# Mutating a minibinder against an MPN domain-containing protein

The target is an MPN domain-containing protein, or possibly one domain of it.

Target sequence: MSHITMRDIPQNDRPYEKCLAMGPDNLSDAELLAVIIRTGSRDSNSLALAEQILTLNYPEDGLTGLLHLSLQELMQVHGIGRVKAIQLLCIGELSRRIWKKEAVRNITVFDDPNAIANYFMEDMRHMEQEQLHVMFLNTKNVLIKDMLLAKGTVNATVASPREIFIEALRHHAVNIILVHNHPSGDPTPSQDDFNLTRRVKEAGDLIGIRLMDHVVIGDNAYCSFRKEGML

Its site centres on a hydrophobic helical patch of F165, I166, L169, L206 and I207. Around this lie charged residues, including R162 and R170, and a loop and strand edge bearing T139, H172, V174 and N175.

Starting minibinder, 76 residues: MKFESLEELLEAFLEYAANPANRGGDPNGGGGEELKRLFAALEEELEERLKEYPDDDDYAESLRSQIEHLKRRRRQ

Here is the predicted structure of the unmutated complex.
């Protein structure tokens, strides 16, 4: 039996330090779990324990398998007491609730300006600053990710086609949508909005990732560049 | 002439295409030829990535669409 302790792992490879340096999206499932169940124990490696937990519900393993484990099954693992087992059960339940909420969002197809506006309206209509977002969409126009690009004055100099299209490729996006709000409540596009839209559209046309629309959110009103024939 | 990652290739492509000198470049001066070379490199890179996915994968479908687009643009 081989124990790998946290001291045996290079400092930048320890799950906690890796998360701090690179963010949680760079951690494996086992590393994520290790961060969550970490207690600083001497004789146990949280990563090894996490890996063991992820294979416990054979033949259904990984994070999905975790959702089906009972308190008793978790407590059969050496190093998992009642407290850790309850923590793991609660993580499973939180994950199930989050998944359910995201599944409702992910059913929405964003090929209609009304759908885009409805998604953002309540969050953006009352904002005191302009915020620019990009939506990354798959081949079916279902949302993959909504990313904040800028706060404050939104114009072509603050929106980076490089950042947009690198992230689009990372997330397997084929279509994108720009969305921003006007704190005044008037969704009428400015010249800066036209210039931004043109720059992003031209970059997307070059690489084959389509800018589907740019939607400006006002107070219970919106303007869609595509709907108005402005693309 | 291969790039170490698709992201590195995309950065080079967008930086080159954004330069005003390259938009109005002399046909004999090589600006158009460099842009064609970058199109071909991006297409090749995406075709290599496509091999990593099953034929019925959603991302594979998006890669095929993007590759077809790049081929069309290169002919223009």
């Amino acid at each position: 039996m081989s124990h790998i302790t946290m001291r045996d792992i290079p400092q930048n490879d320890r799950p906690y330090e890796k998360c701090l340096a690179m963010g949680p999206d760079n951690l494996s499932d086992a590393e994520l779990l290790a961060v969550i169940i970490r207690t600083g124990s001497r004789d146990s490696n949280s990563l090894a324990l996490a890996e063991q937990i992820l294979t416990l519900n054979y033949p259904e393993d990984g994070l999905t398998g975790l959702l089906h484990l009972s308190l008793q099954e978790l407590m059969q693992v050496h190093g998992i007491g009642r407290v850790k087992a309850i923590q793991l059960l609660c993580i499973g339940e939180l994950s199930r609730r989050i998944w359910k909420k995201e599944a409702v969002r992910n059913i929405t197809v964003f090929d209609d300006p009304n759908a885009i506006a409805n998604y953002f309206m309540e969050d953006m209509r009352h904002m005191e600053q302009e915020q620019l977002h990009v939506m990354f969409l798959n081949t079916k126009n279902v949302l993959i990710k909504d990313m904040l690009l800028a706060k404050g004055t939104v114009n072509a100099t603050v929106a980076s086609p490089r950042e947009i299209f690198i992230e689009a490729l990372r997330h397997h996006a084929v279509n994108i949508i720009l969305v921003h709000n006007h704190p005044s409540g008037d969704p009428t596009p400015s010249q800066d909005d036209f210039n931004l839209t043109r720059r992003v559209k031209e970059a997307g046309d070059l690489i084959g990732i389509r800018l589907m629309d740019h939607v400006v959110i006002g107070d219970n009103a919106y303007c869609s560049f595509r709907k108005e024939g402005m693309l | 002439m291969k790039f170490e990652s698709l992201e590195e290739l995309l950065e080079a492509f967008l930086e080159y295409a954004a330069n005003p000198a390259n938009r109005g470049g002399d046909p004999n001066g090589g600006g158009g030829e460099e842009l064609k070379r970058l199109f071909a490199a991006l297409e090749e890179e995406l075709e290599e990535r496509l091999k990593e996915y099953p034929d019925d994968d959603d991302y594979a479908e998006s890669l095929r669409s993007q590759i077809e687009h790049l081929k069309r643009r290169r002919r223009q």

Binder helix 1 lays L6, L10 and F13 on the patch, helix 2 adds F39, and helix 3 runs from target H172 to D205. All structures and binding outcomes here are computed predictions, not measurements. Each mutant is compared with the template, the best design so far, from which it is made.

## Y16W

Enlarging this helix 1 aromatic weakens predicted binding. The tyrosine has no stable target contact, and the tryptophan mutant cannot be placed reliably on the target, so the contacts offer no explanation.

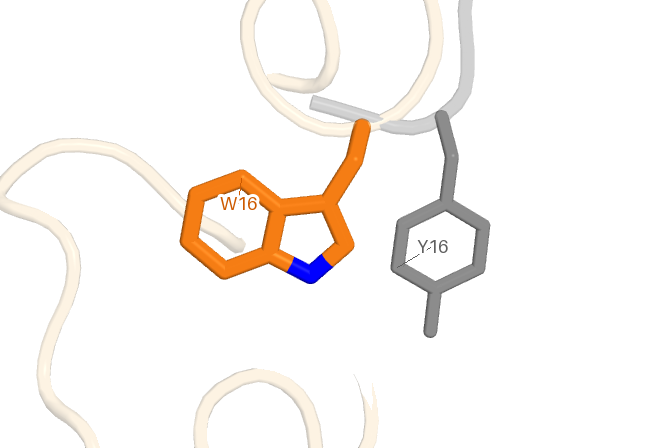
Y16W, with the old side chain gray and the new one orange; target residues, blue in other close-ups, are too distant to appear. Each close-up shows one of several predicted models, with close polar atoms joined by dashes; the discussion ignores those that don't recur across predictions.

## L70Y

With tyrosine at position 70 of helix 3, predicted affinity is about unchanged. Like leucine, it rests against target I207, and it adds a hydrogen bond to that residue's backbone. Binder Q66 loses its own bond to I207 and some packing disappears elsewhere, so gains and losses may cancel. The template keeps leucine.

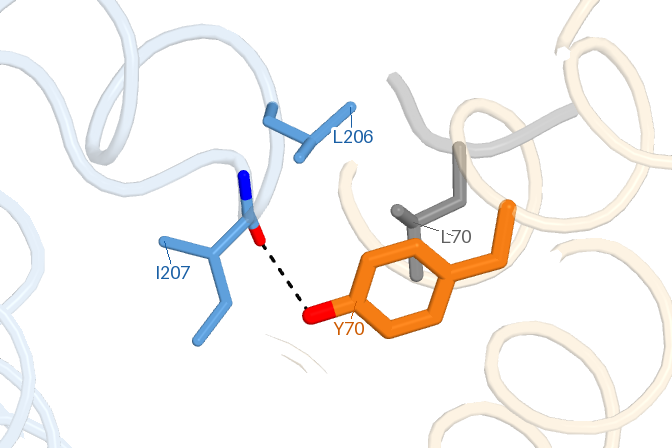
L70Y beside target L206 and I207.

## L6Y

Predicted affinity falls when L6 in helix 1 becomes tyrosine. The ring retains leucine's contact with target L169 and adds a hydrogen bond to its backbone, while helix 3 contacts shift around target I207 and G208. The larger side chain may disturb how the binder sits.

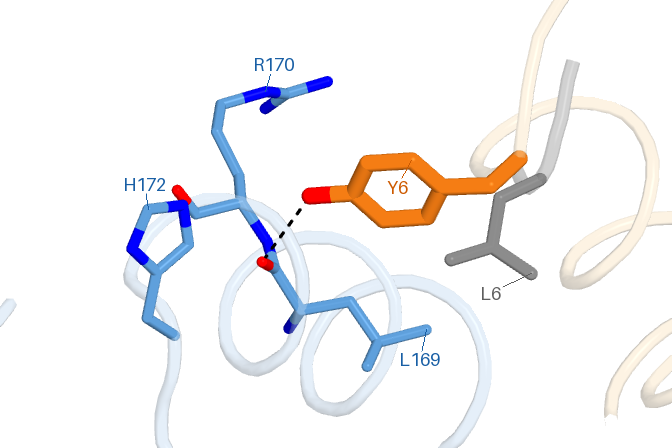
L6Y with target L169, R170 and H172.

## L10E

Glutamate at position 10 of helix 1 gives weaker predicted binding. Leucine nestles among target F165, I166, L169 and I207, whereas the mutant has no dependable binding arrangement. Burying a carboxylate among these nonpolar groups probably strips away its water without supplying a polar partner.

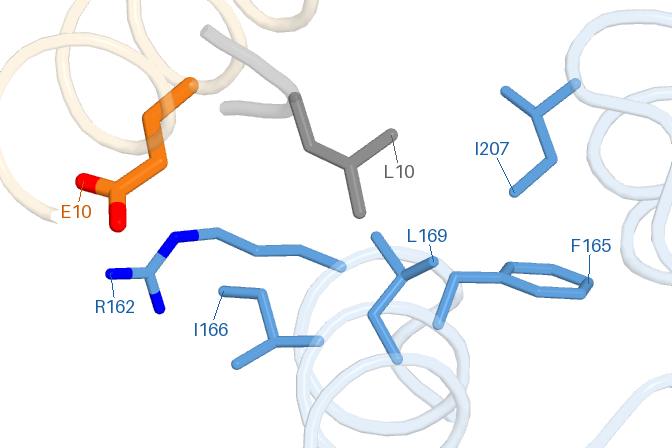
L10E overlaid on the template's pose, with target R162, F165, I166, L169 and I207.

## E7I and Y59W

Together, these mutations lower predicted affinity. In the template, E7 of helix 1 touches target I166 and forms a salt bridge with R170, while Y59 of helix 3 lies against target H172. The mutant's placement is uncertain, and the lost charge, the larger ring or both could be responsible.

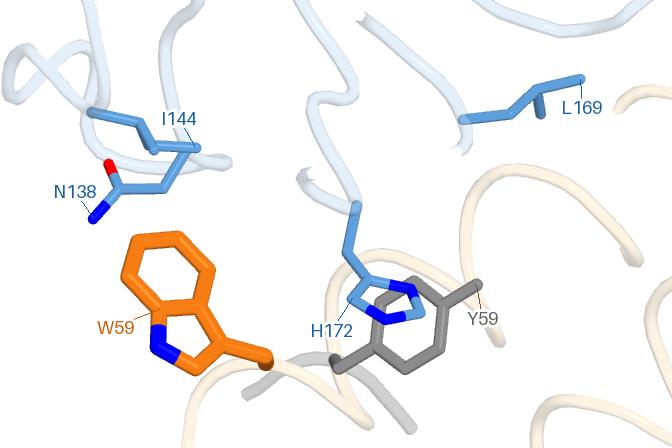
Y59W with target N138, I144, L169 and H172.

## Y59M

Methionine at position 59 leaves predicted binding much the same. It takes over tyrosine's contact with target H172, which binder L63 now also reaches. An aromatic ring appears unnecessary here, but the mutation is not adopted.

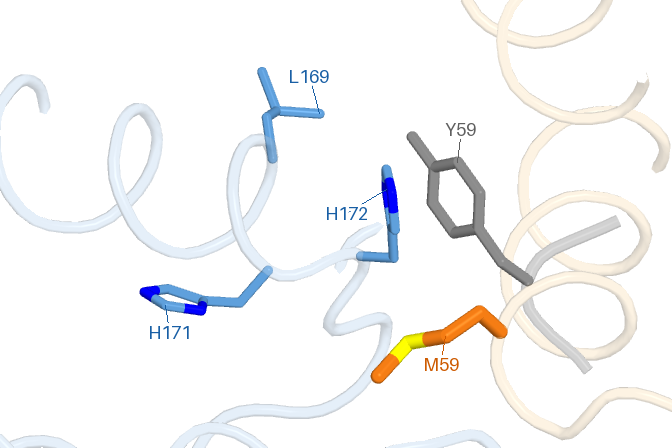
Y59M near target L169, H171 and H172.

## L70V

Shortening L70 to valine makes little difference to predicted affinity, and the template stands. Position 70 loses its hold on target I207, and binder E7 its salt bridge, while binder L14 and E61 reach target P161 and T139, respectively. With both tyrosine and valine tolerated, this position seems to contribute little.

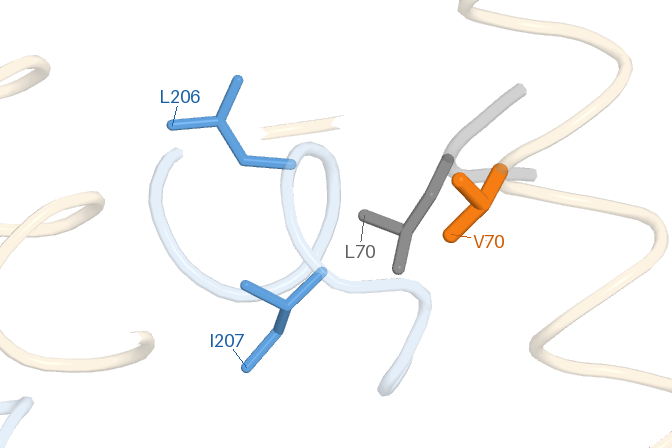
L70V beside target L206 and I207.

## Y59R

Predicted binding is stronger with arginine at position 59, and this mutant becomes the template. Arginine lies against target H172, as tyrosine does. Binder S62 now also touches H172 and hydrogen-bonds to its backbone, while binder L35 meets target L206. Since methionine also preserves the H172 contact without benefit, the gain may come from these surrounding adjustments.

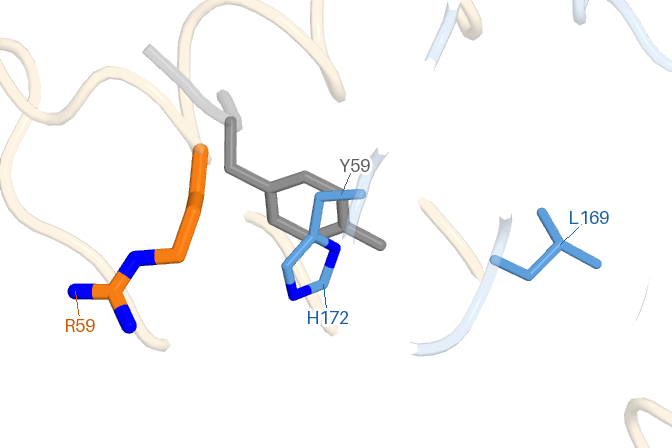
Y59R with target L169 and H172.

## E11Y

Replacing E11 in helix 1 with tyrosine weakens predicted binding. Both side chains lie along target R162, but only glutamate forms a salt bridge with it. Losing that charge pair is the likely cost, although packing also shifts elsewhere on the patch.

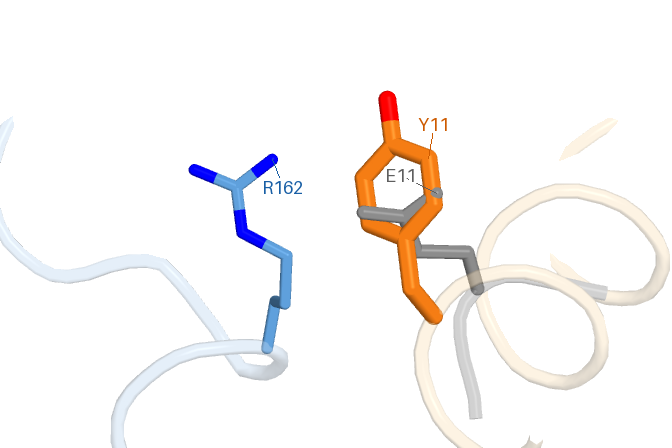
E11Y beside target R162.

## S62H

Predicted affinity falls sharply with histidine at position 62 of helix 3. The ring touches target H172 and V174, and a hydrogen bond to the A173 backbone replaces serine's bond to H172. Binder D58 loses its salt bridge with target K140, and binder L35 leaves target L206. A bulky residue in this close approach may push the binder out of position.

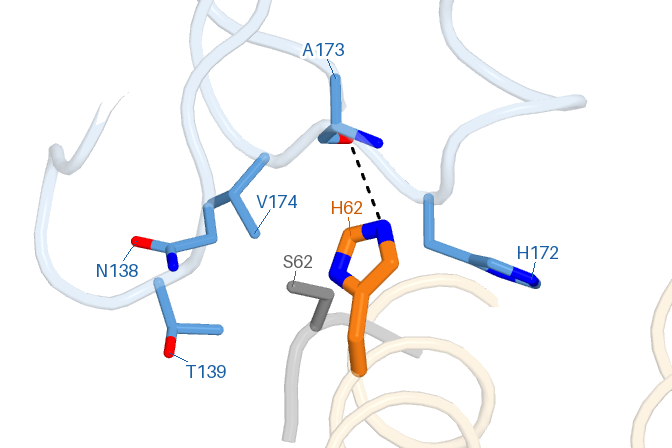
S62H among target N138, T139, H172, A173 and V174.

## F13K and E61S

This pair makes predicted binding much weaker. In the template, F13 of helix 1 covers target L206 and I207, and E61 of helix 3 touches target T139. No reliable complex emerges for the mutant. A charged lysine on the hydrophobic patch is a plausible cause, but neither mutation is tested alone.

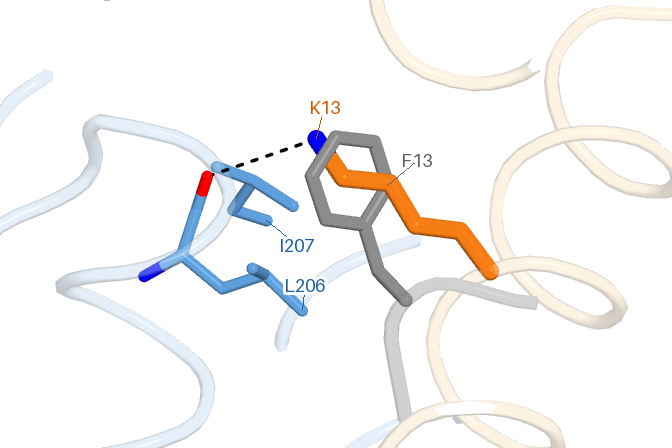
F13K with target L206 and I207.

## L6I

With isoleucine at position 6, predicted affinity rises, and the mutation joins Y59R in the template. Either isomer contacts target L169, so the contacts do not explain the gain. Isoleucine's branching may simply fit better than leucine's or than a tyrosine ring.

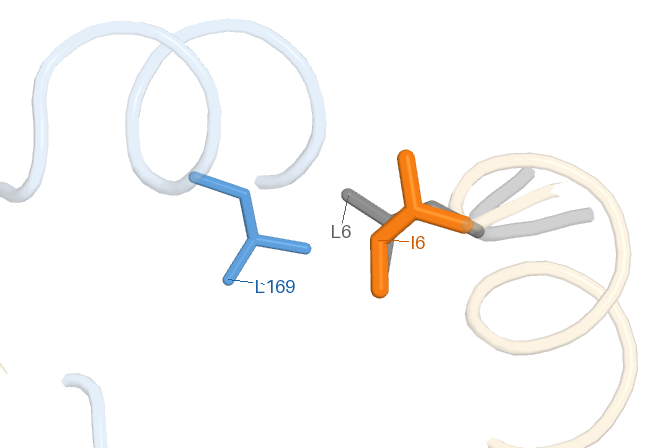
L6I beside target L169.

## L10V

Trimming L10 to valine strengthens predicted binding, and the change is carried forward. Valine keeps target F165 and I166 but no longer reaches L169 or I207. Binder E7 gains a salt bridge to target R170 that the current template lacks, while binder E61 slips off target T139. A smaller residue may let helix 1 settle better while remaining nonpolar, unlike glutamate.

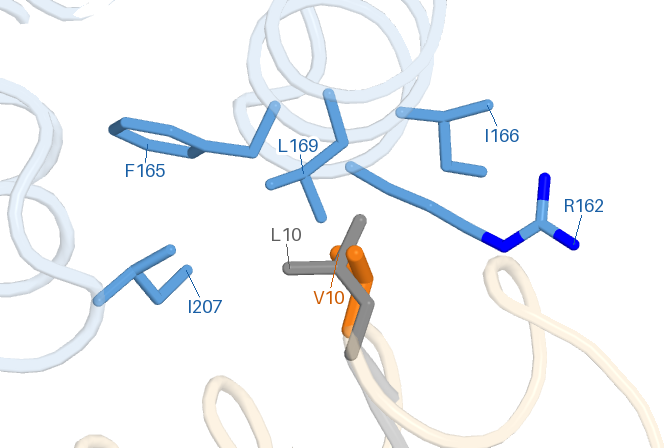
L10V with target R162, F165, I166, L169 and I207.

## E52N and S65R

Predicted affinity rises for this double mutant, which becomes the template. Position 52 in helix 2 has no stable target contact before or after. In helix 3, S65 only grazes target T139, whereas the longer arginine lies across T139 and V174 and hydrogen-bonds to N175 and the V174 backbone. Binder E61 also bonds to target T139. These contacts suggest a role for R65, but its effect is not separated from that of N52.

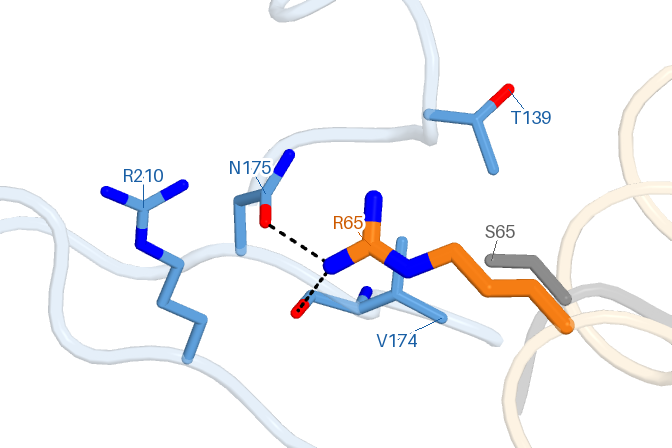
S65R with target T139, V174, N175 and R210.

## E11D and S62A

Predicted binding holds about level with these two mutations, and neither is kept. Aspartate preserves the salt bridge to target R162. Alanine still touches target H172 but gives up serine's hydrogen bond and its contact with V174, and binder E61 and R65 lose their bonds to target T139 and N175. These bonds appear dispensable in this mutant.

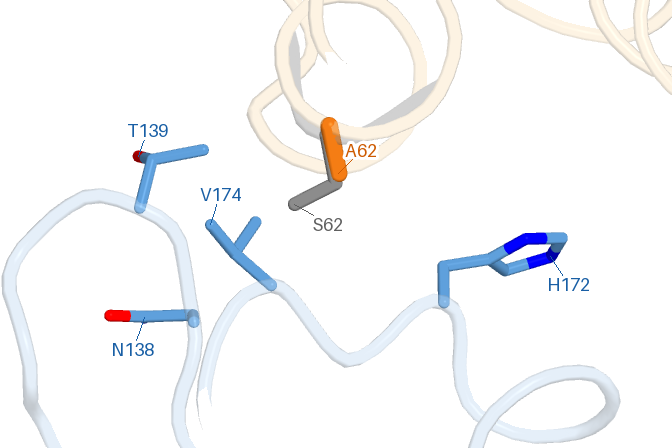
S62A among target N138, T139, H172 and V174.

## E11D

Alone, E11D also leaves predicted affinity essentially steady, so the template retains glutamate. Both acids pair with target R162, suggesting that charge matters more than length. Comparison with the preceding mutant implies that S62A is roughly neutral too, so small size may be the main need at position 62.

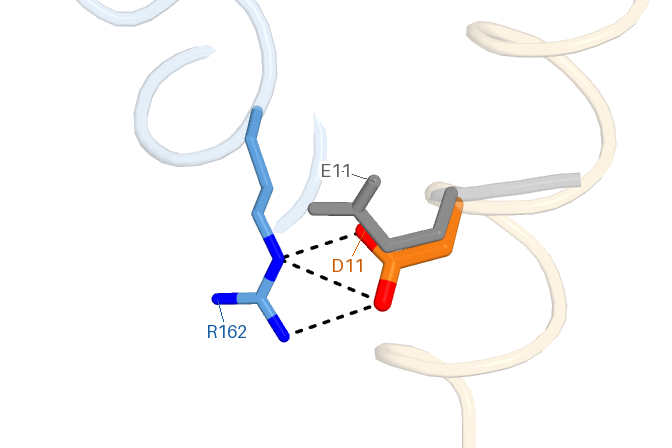
E11D beside target R162.

## Y16W on the current template

This time, tryptophan at position 16 produces no clear change in predicted binding and is not adopted. Tyrosine now brushes target L206, and tryptophan makes fuller contact without evident benefit. The contrast with the earlier Y16W mutant suggests that a mutation's effect depends on the surrounding sequence.

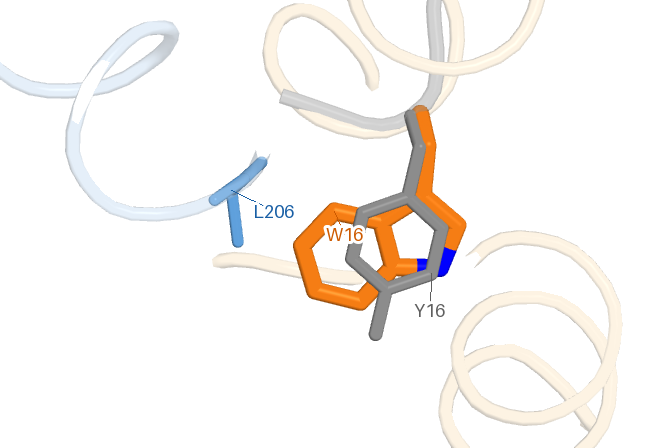
Y16W beside target L206.

## The final design

The best design carries L6I, L10V, E52N, Y59R and S65R. Its predicted binding is much stronger than the starting design's, and its interface is modelled with confidence.

Final sequence: MKFESIEELVEAFLEYAANPANRGGDPNGGGGEELKRLFAALEEELEERLKNYPDDDDRAESLRRQIEHLKRRRRQ

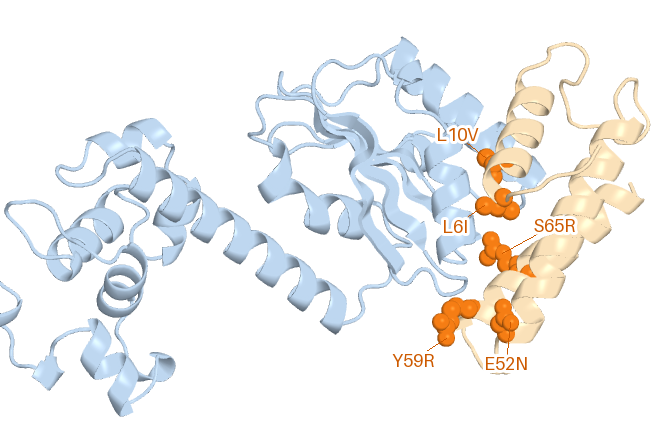
The final complex, with the target pale blue, the binder pale orange and the mutated side chains as orange spheres.

## What this target wants from a binder

The predictions favor compact nonpolar side chains on the patch: binder I6 against target L169, and binder V10 against target F165 and I166. Binder F13, L35, F39 and L42 complete the cover around target L206 and I207. At the rim, an acid at position 11 pairs with target R162, and binder E7, never mutated alone, pairs with target R170.

Along helix 3, the predictions favor arginine at 59 and a small residue at 62, both beside target H172. Binder R65, introduced together with N52, reaches the target's strand, while binder Q66, H69 and R73 bond to the target backbone at I207 and D205. Position 70 is permissive.

The changes to avoid are tyrosine at 6, a buried charge at 10, loss of the acid at 11 and bulk at 62, along with the pairs E7I with Y59W and F13K with E61S. Overall, the predictions favor side chains of fitting size and charge over those that merely add contacts.